# Substitutions in a minibinder against a LexA repressor DNA-binding domain

The target is a LexA repressor DNA-binding domain-containing protein from Halobacteriovorax sp.

Target sequence: MLSIYQEERLKEKKTYPKMREIGVFIRKFSREHGYAPSYRDLQDGCDISSTSVVQFYLNKMRGEGLLFYANGVSRTVRLTDDGKRIFNV

Starting binder: GEEVDLEGLSPEEAHRKFRNLLTAAMMKASEAMENDQISDETFNKFEELVSGFKPSDVSMEAIKKKIEEMKKDLPIIYKIFQQVAKEYGIKLPQ

Predicted structure:
């Protein structure tokens, strides 16, 4: 889904390192537990101090096509195929 | 359309809408940072300011205090926040 140009622009974003950290954590957590991380799990696992900042990153990553989640429903975050490929997970 | 006045909402609904505005403002600020319109330091200070607004801060006084902090400490962010509120049809408290 993401073009080579879109992927290059994404990896150049100043927010990309944290997006990658979050994506890697989502995959690892889900594989270890058999269910998706909550906002609190993301805060603890990615050293994010606020649920609003978690919301920012998840919203940004969803807009880039890297993950999806259901609004207002806990433990629904999952990487897209593009997300898994780009983050190499 | 008509603006939704945060002061006219229940504390819980005002808190939720305000948090949504903060997230939306972070999205715009992030784009501004990527376009070199604001500095990394300014964005990091905004993230820190957002982090200081806790789920327990449900009162209108807490919302007003956070808006005043933004206006005082991060005036360029405050302008972005006002734009986001206008786009969302939300009237900010005075």
């Amino acid at each position: 889904m993401l073009s080579i140009y879109q992927e290059e622009r994404l990896k150049e974003k100043k927010t990309y390192p944290k997006m990658r950290e979050i994506g890697v954590f989502i995959r690892k957590f889900s594989r270890e537990h058999g269910y998706a991380p909550s906002y609190r799990d993301l805060q603890d696992g990615c050293d994010i101090s606020s649920t609003s900042v978690v919301q920012f990153y998840l919203n940004k990553m969803r807009g880039e096509g890297l993950l999806f989640y259901a609004n207002g429903v806990s433990r629904t975050v999952r990487l897209t195929d593009d997300g898994k490929r780009i983050f190499n997970v | 359309g008509e603006e939704v006045d945060l002061e006219g909402l229940s504390p819980e609904e005002a808190h939720r809408k305000f948090r949504n505005l903060l997230t939306a403002a972070m999205m715009k600020a992030s784009e501004a940072m990527e376009n070199d319109q604001i500095s990394d330091e300014t964005f990091n200070k905004f993230e820190e300011l957002v982090s200081g607004f806790k789920p327990s801060d449900v009162s209108m006084e807490a919302i007003k205090k956070k808006i005043e902090e933004m206006k005082k400490d991060l005036p360029i962010i405050y302008k972005i926040f006002q734009q986001v509120a206008k786009e969302y049809g939300i009237k900010l408290p005075q």

All structures and binding changes here are computed predictions, not measurements.

## Glu34→Arg and Asp36→Asn

Making Glu34→Arg and Asp36→Asn in the binder has a strongly negative predicted effect. Glu34, in helix 1, lies against the target's Lys13 and Lys14 and hydrogen-bonds to the backbone of Lys14 and Thr15, while Asp36, in a loop, forms a salt bridge with Lys14. The variant cannot be placed reliably, perhaps because it loses negative charge and adds positive charge beside lysines.

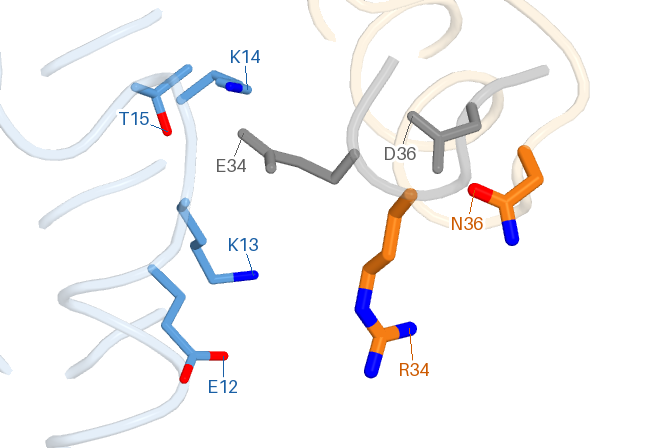
Glu34→Arg and Asp36→Asn near target Glu12, Lys13, Lys14 and Thr15, with old side chains gray, new ones orange and target residues blue. Each close-up shows one of several predicted models, with close polar atoms joined by dashes; the description keeps to bonds found in a majority of the models.

## Met33→Asp and Phe43→Tyr

Together, Met33→Asp and Phe43→Tyr are predicted to destabilize the complex severely. Met33 in helix 1 rests on the target's Lys14, and Phe43 in helix 2 on its Phe56. Both substitutions add polarity to packing contacts, but no dependable binding mode emerges to show which matters more.

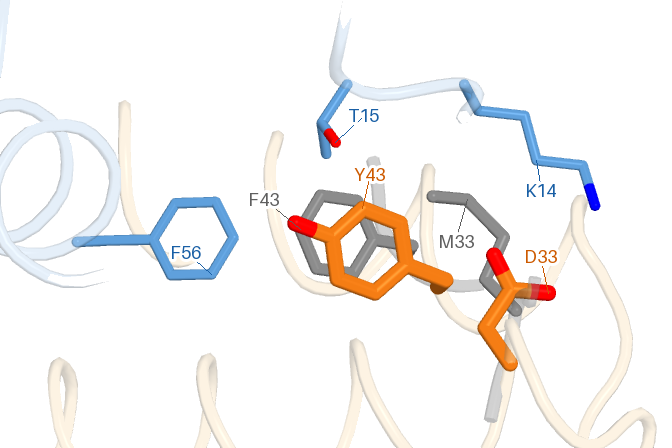
Met33→Asp and Phe43→Tyr with target Lys14, Thr15 and Phe56.

## Glu47→Met

Glu47→Met is predicted to stabilize the complex greatly. From helix 2, the glutamate packs only against the target's Val53, whereas methionine also reaches Phe56 and Tyr57. A flexible, nonpolar side chain probably suits this hydrophobic patch better than a carboxylate. This design becomes the running best.

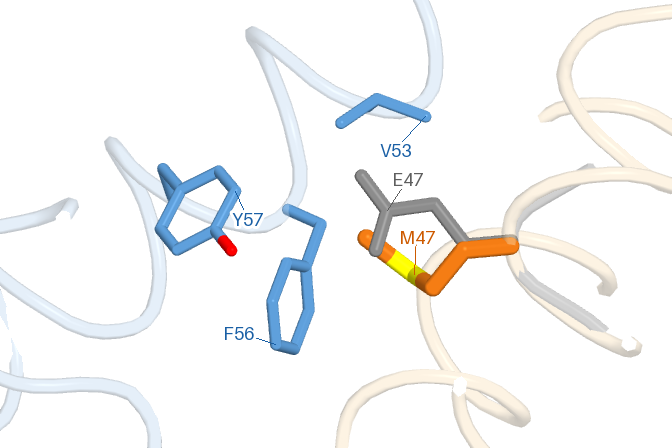
Glu47→Met beside target Val53, Phe56 and Tyr57.

## Met33→Gln

The predicted effect of Met33→Gln is negative. Glutamine still touches the target's Lys14, but the binder loses Glu34's hydrogen bond to the Thr15 backbone and Asp36's salt bridge to Lys14. Methionine may hold the lysine's hydrocarbon stem in place better than polar replacements do, so it stays.

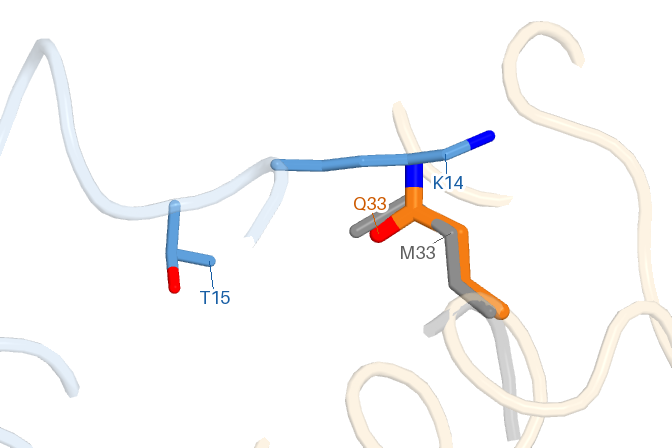
Met33→Gln near target Lys14 and Thr15.

## Glu31→Lys

With Glu31→Lys in helix 1, the predicted effect is strongly negative. The salt bridge to the target's Lys60 disappears, and the new lysine, likely repelled, finds no lasting partner. The binder's Val50 gains contact with target Val53, but Glu34 and Asp36 lose interactions around target Lys14 and Thr15.

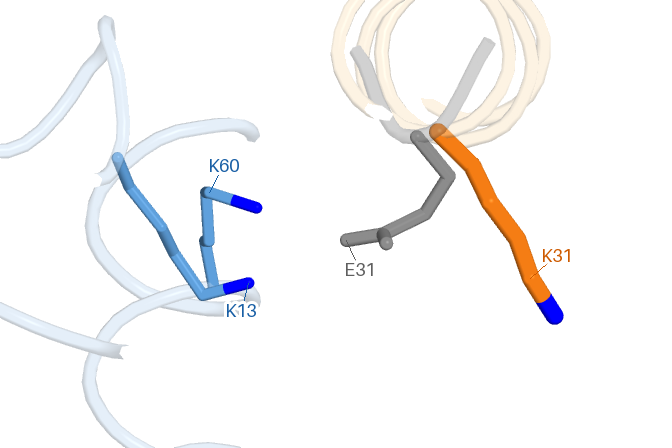
Glu31→Lys with target Lys13 and Lys60.

## Met27→Tyr and Glu34→Gln

Combining Met27→Tyr with Glu34→Gln is predicted to destabilize the complex substantially. Met27, in helix 1, normally lies across the target's Phe56, Asn59 and Lys60, and the variant has no trustworthy docked structure. The ring's bulk, the lost charge at position 34, or both could be responsible.

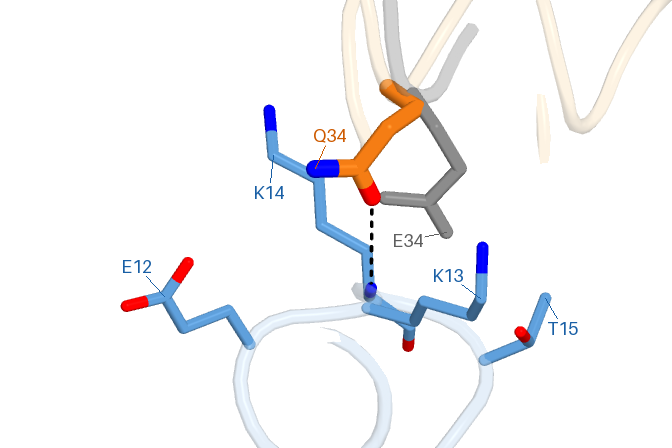
Glu34→Gln near target Glu12, Lys13, Lys14 and Thr15.

## Asn20→Gln and Thr23→Ile

Asn20→Gln and Thr23→Ile, both in helix 1, have a large positive predicted effect. Isoleucine keeps threonine's contact with the target's Gln55 and adds Ser52, while the binder's Arg19 gains a hydrogen bond to the Thr51 backbone. Position 20 makes no stable contact either way. Fuller packing by isoleucine is a plausible explanation, though neither substitution is tested alone. Both join Met47 in the running best.

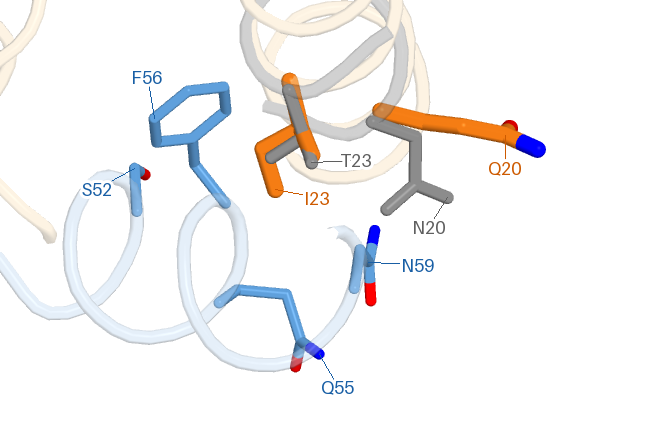
Thr23→Ile and Asn20→Gln near target Ser52, Gln55, Phe56 and Asn59.

## His15→Asp and Lys28→Arg

For His15→Asp with Lys28→Arg, the predicted effect is about neutral. Neither helix 1 position engages the target steadily, before or after. The binder's Arg19 loses its hydrogen bonds to target Thr51 and Ser52, so the contacts do not explain the unchanged result. The pair is not kept.

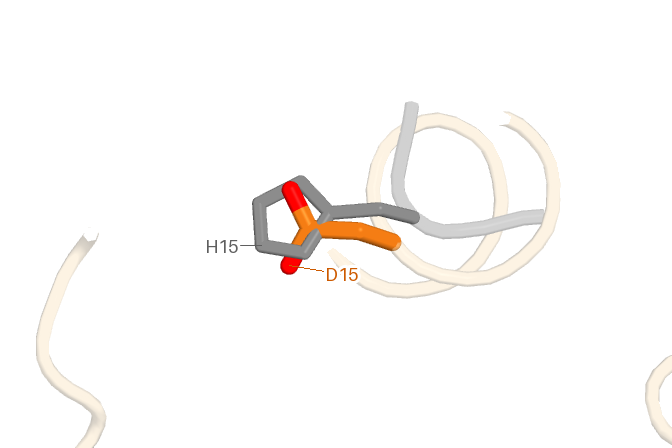
His15→Asp, with no target residue close enough to draw.

## Ser30→Glu

Ser30→Glu is predicted to destabilize the complex. Serine, in helix 1, touches the target's Phe56 and hydrogen-bonds to Lys60. Glutamate keeps the Phe56 contact, forms a salt bridge with Lys60 and hydrogen-bonds to Thr15. However, the binder's Glu34 loses its hydrogen bonds to Thr15 and its packing on Lys14. The new carboxylate seems to compete with a more valuable neighbour.

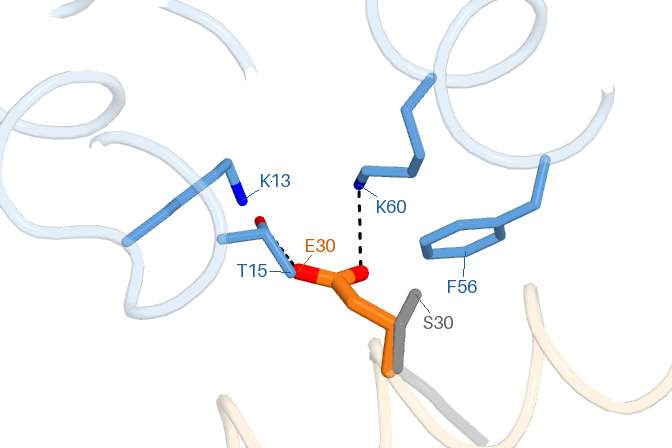
Ser30→Glu among target Lys13, Thr15, Phe56 and Lys60.

## Val50→Leu

A large negative effect is predicted for Val50→Leu in helix 2. Valine only grazes the target's Ser50 and Ser52, while leucine presses against Val53. In exchange, the binder loses the Arg19 bond to the Thr51 backbone, Ile23's contact with Ser52 and Met27's with Asn59. The extra bulk may lever helix 1 away.

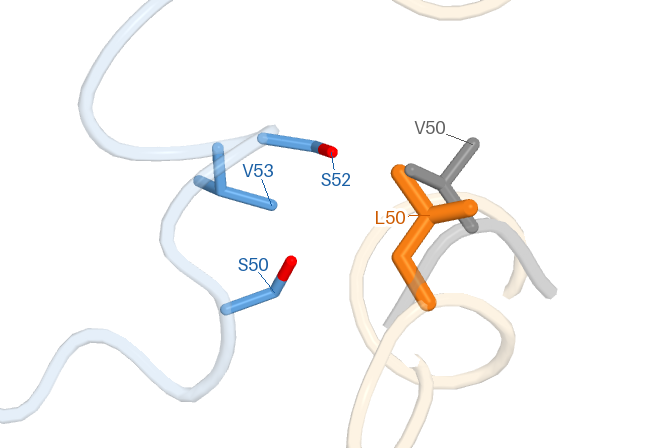
Val50→Leu near target Ser50, Ser52 and Val53.

## Glu34→Ile

On its own, Glu34→Ile is predicted to destabilize the complex sharply, leaving no credible bound arrangement. Isoleucine can neither hydrogen-bond to the target's Lys14 and Thr15 through its side chain nor complement the nearby lysines. This isolates position 34 as important and, like the arginine and glutamine designs, suggests a need for the carboxylate.

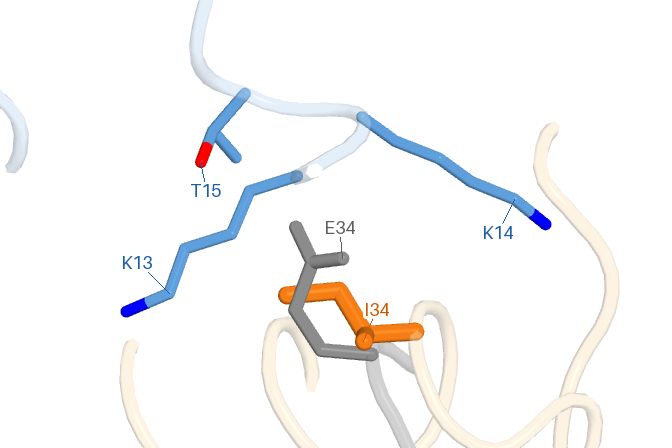
Glu34→Ile beside target Lys13, Lys14 and Thr15.

## Ile23→His and Ser51→Lys

The predicted effect of Ile23→His plus Ser51→Lys is strongly negative. Histidine keeps the target's Gln55 but trades Ser52 for a hydrogen bond to Asn59. In helix 2, lysine packs against target Ser50 and Val53, which serine merely brushes. Meanwhile, the binder's Arg19, Met26 and Met27 lose contacts with the Thr51 backbone, Val53 and Asn59, respectively. Either larger residue could be unseating helix 1.

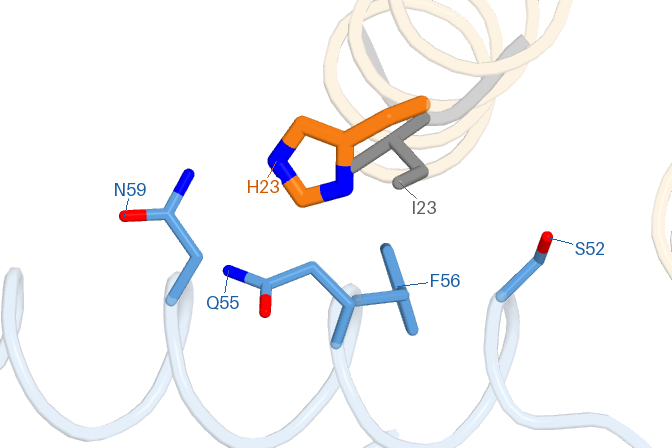
Ile23→His near target Ser52, Gln55, Phe56 and Asn59.

## Arg19→His

Arg19→His has a negative predicted effect. From helix 1, arginine hydrogen-bonds to the target's Ser52 and to both the side chain and backbone of Thr51. Histidine retains only the Ser52 interactions, probably because it lacks arginine's reach and spread of donor groups.

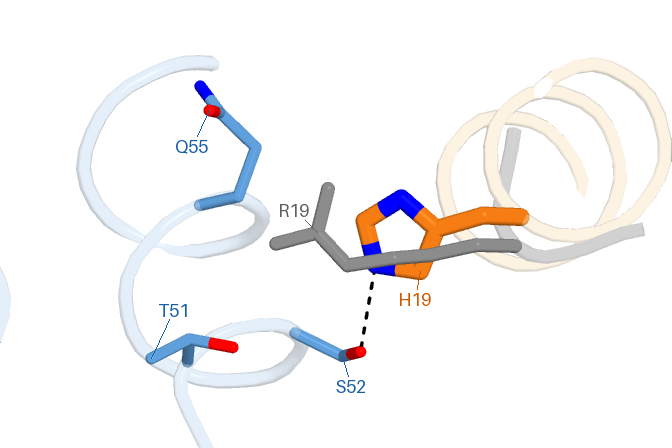
Arg19→His with target Thr51, Ser52 and Gln55.

## Lys17→Ala

Lys17→Ala is predicted to leave the complex's stability essentially unchanged. This fits a helix 1 position where neither side chain keeps contact with the target. The running best retains lysine.

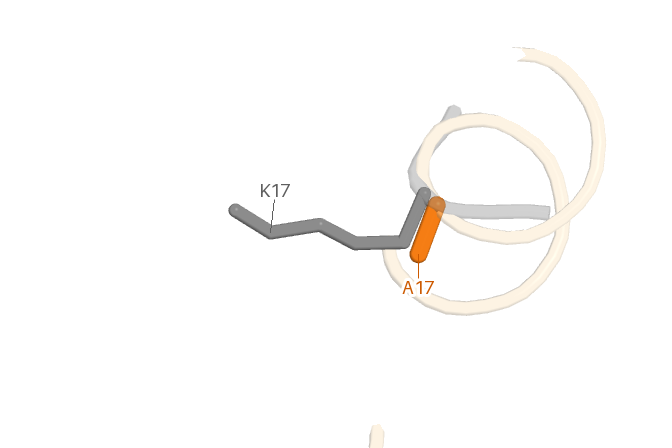
Lys17→Ala, with no target residue near enough to show.

## Arg19→Gln and Met27→Trp

Pairing Arg19→Gln with Met27→Trp is predicted to destabilize the complex heavily. Glutamine, like histidine, bonds to the target's Ser52 but misses Thr51. Tryptophan keeps target Asn59 and Lys60 but loses Phe56, and the binder's Met47 loses Tyr57. A rigid ring may fit worse than methionine, though the two substitutions cannot be separated.

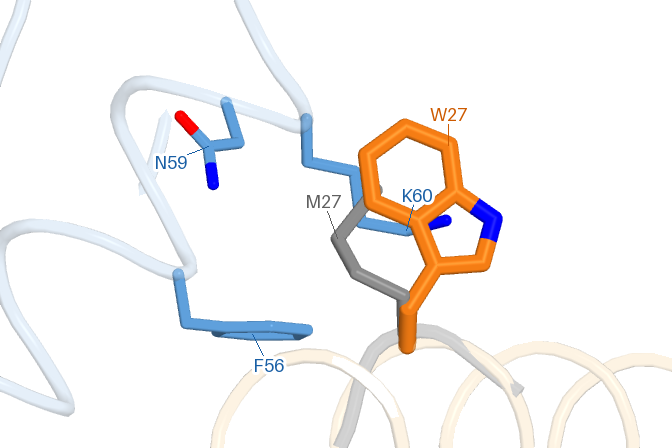
Met27→Trp beside target Phe56, Asn59 and Lys60.

## Phe43→Trp

Phe43→Trp has a negligible predicted effect and is not carried forward. Both rings pack against the target's Phe56, although with tryptophan the binder's Met47 loses target Tyr57. There appears to be room for a larger aromatic, but no advantage to it.

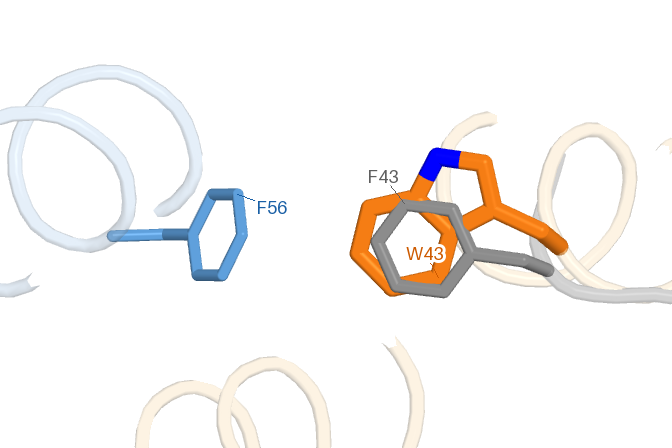
Phe43→Trp next to target Phe56.

## Glu34→Leu and Asp40→Thr

For Glu34→Leu with Asp40→Thr, the predicted effect is severely negative. Asp40, in helix 2, normally packs against the target's Lys14 and forms a salt bridge with it. Without both carboxylates, the binder's placement is uncertain. Losing Glu34 may be enough, given the isoleucine result, so Asp40's own contribution remains unclear.

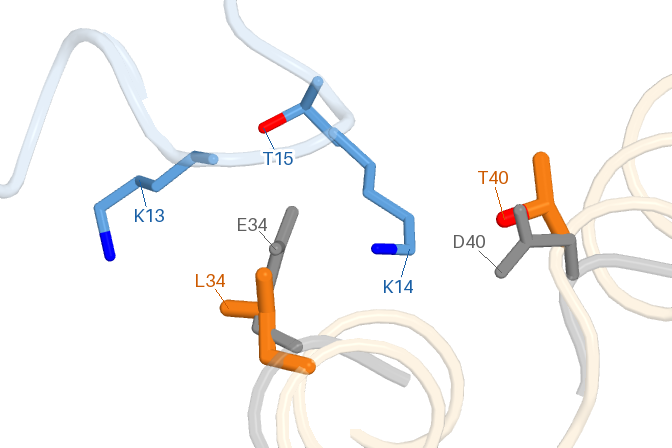
Glu34→Leu and Asp40→Thr near target Lys13, Lys14 and Thr15.

## What the target wants from a binder

The best design carries Asn20→Gln, Thr23→Ile and Glu47→Met. It is predicted to bind far better than the starting binder, with a confidently modelled interface.

Final binder: GEEVDLEGLSPEEAHRKFRQLLIAAMMKASEAMENDQISDETFNKFMELVSGFKPSDVSMEAIKKKIEEMKKDLPIIYKIFQQVAKEYGIKLPQ

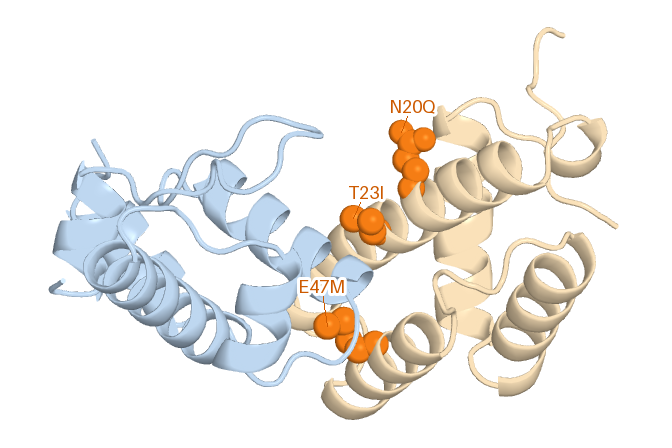
The final complex, with the target pale blue, the binder pale orange and side chains that differ from the start as orange spheres.

The predictions favor nonpolar cover over the target's Val53, Phe56 and Tyr57, supplied by the binder's Met26, Met27, Met47 and an aromatic at position 43. Alongside these, Ile23 packs against target Ser52 and Gln55, and the long Arg19 donates hydrogen bonds to Thr51 and Ser52.

Around the target's lysines, they favor precisely placed acids: Glu31 for Lys60, and especially Glu34 for the loop leading from Lys13 into Thr15. The binder's Asp36 and Asp40 also pair with Lys14, though neither is tested alone, and Met33 offers it nonpolar packing.

They argue against removing or reversing those charges, making position 33 polar, shortening Arg19, or enlarging the binder's Ser30 or Val50. Aromatics at position 27 are suspect, but appear only in pairs of substitutions. Above all, avoid gaining a local contact at the cost of those that helix 1 already makes.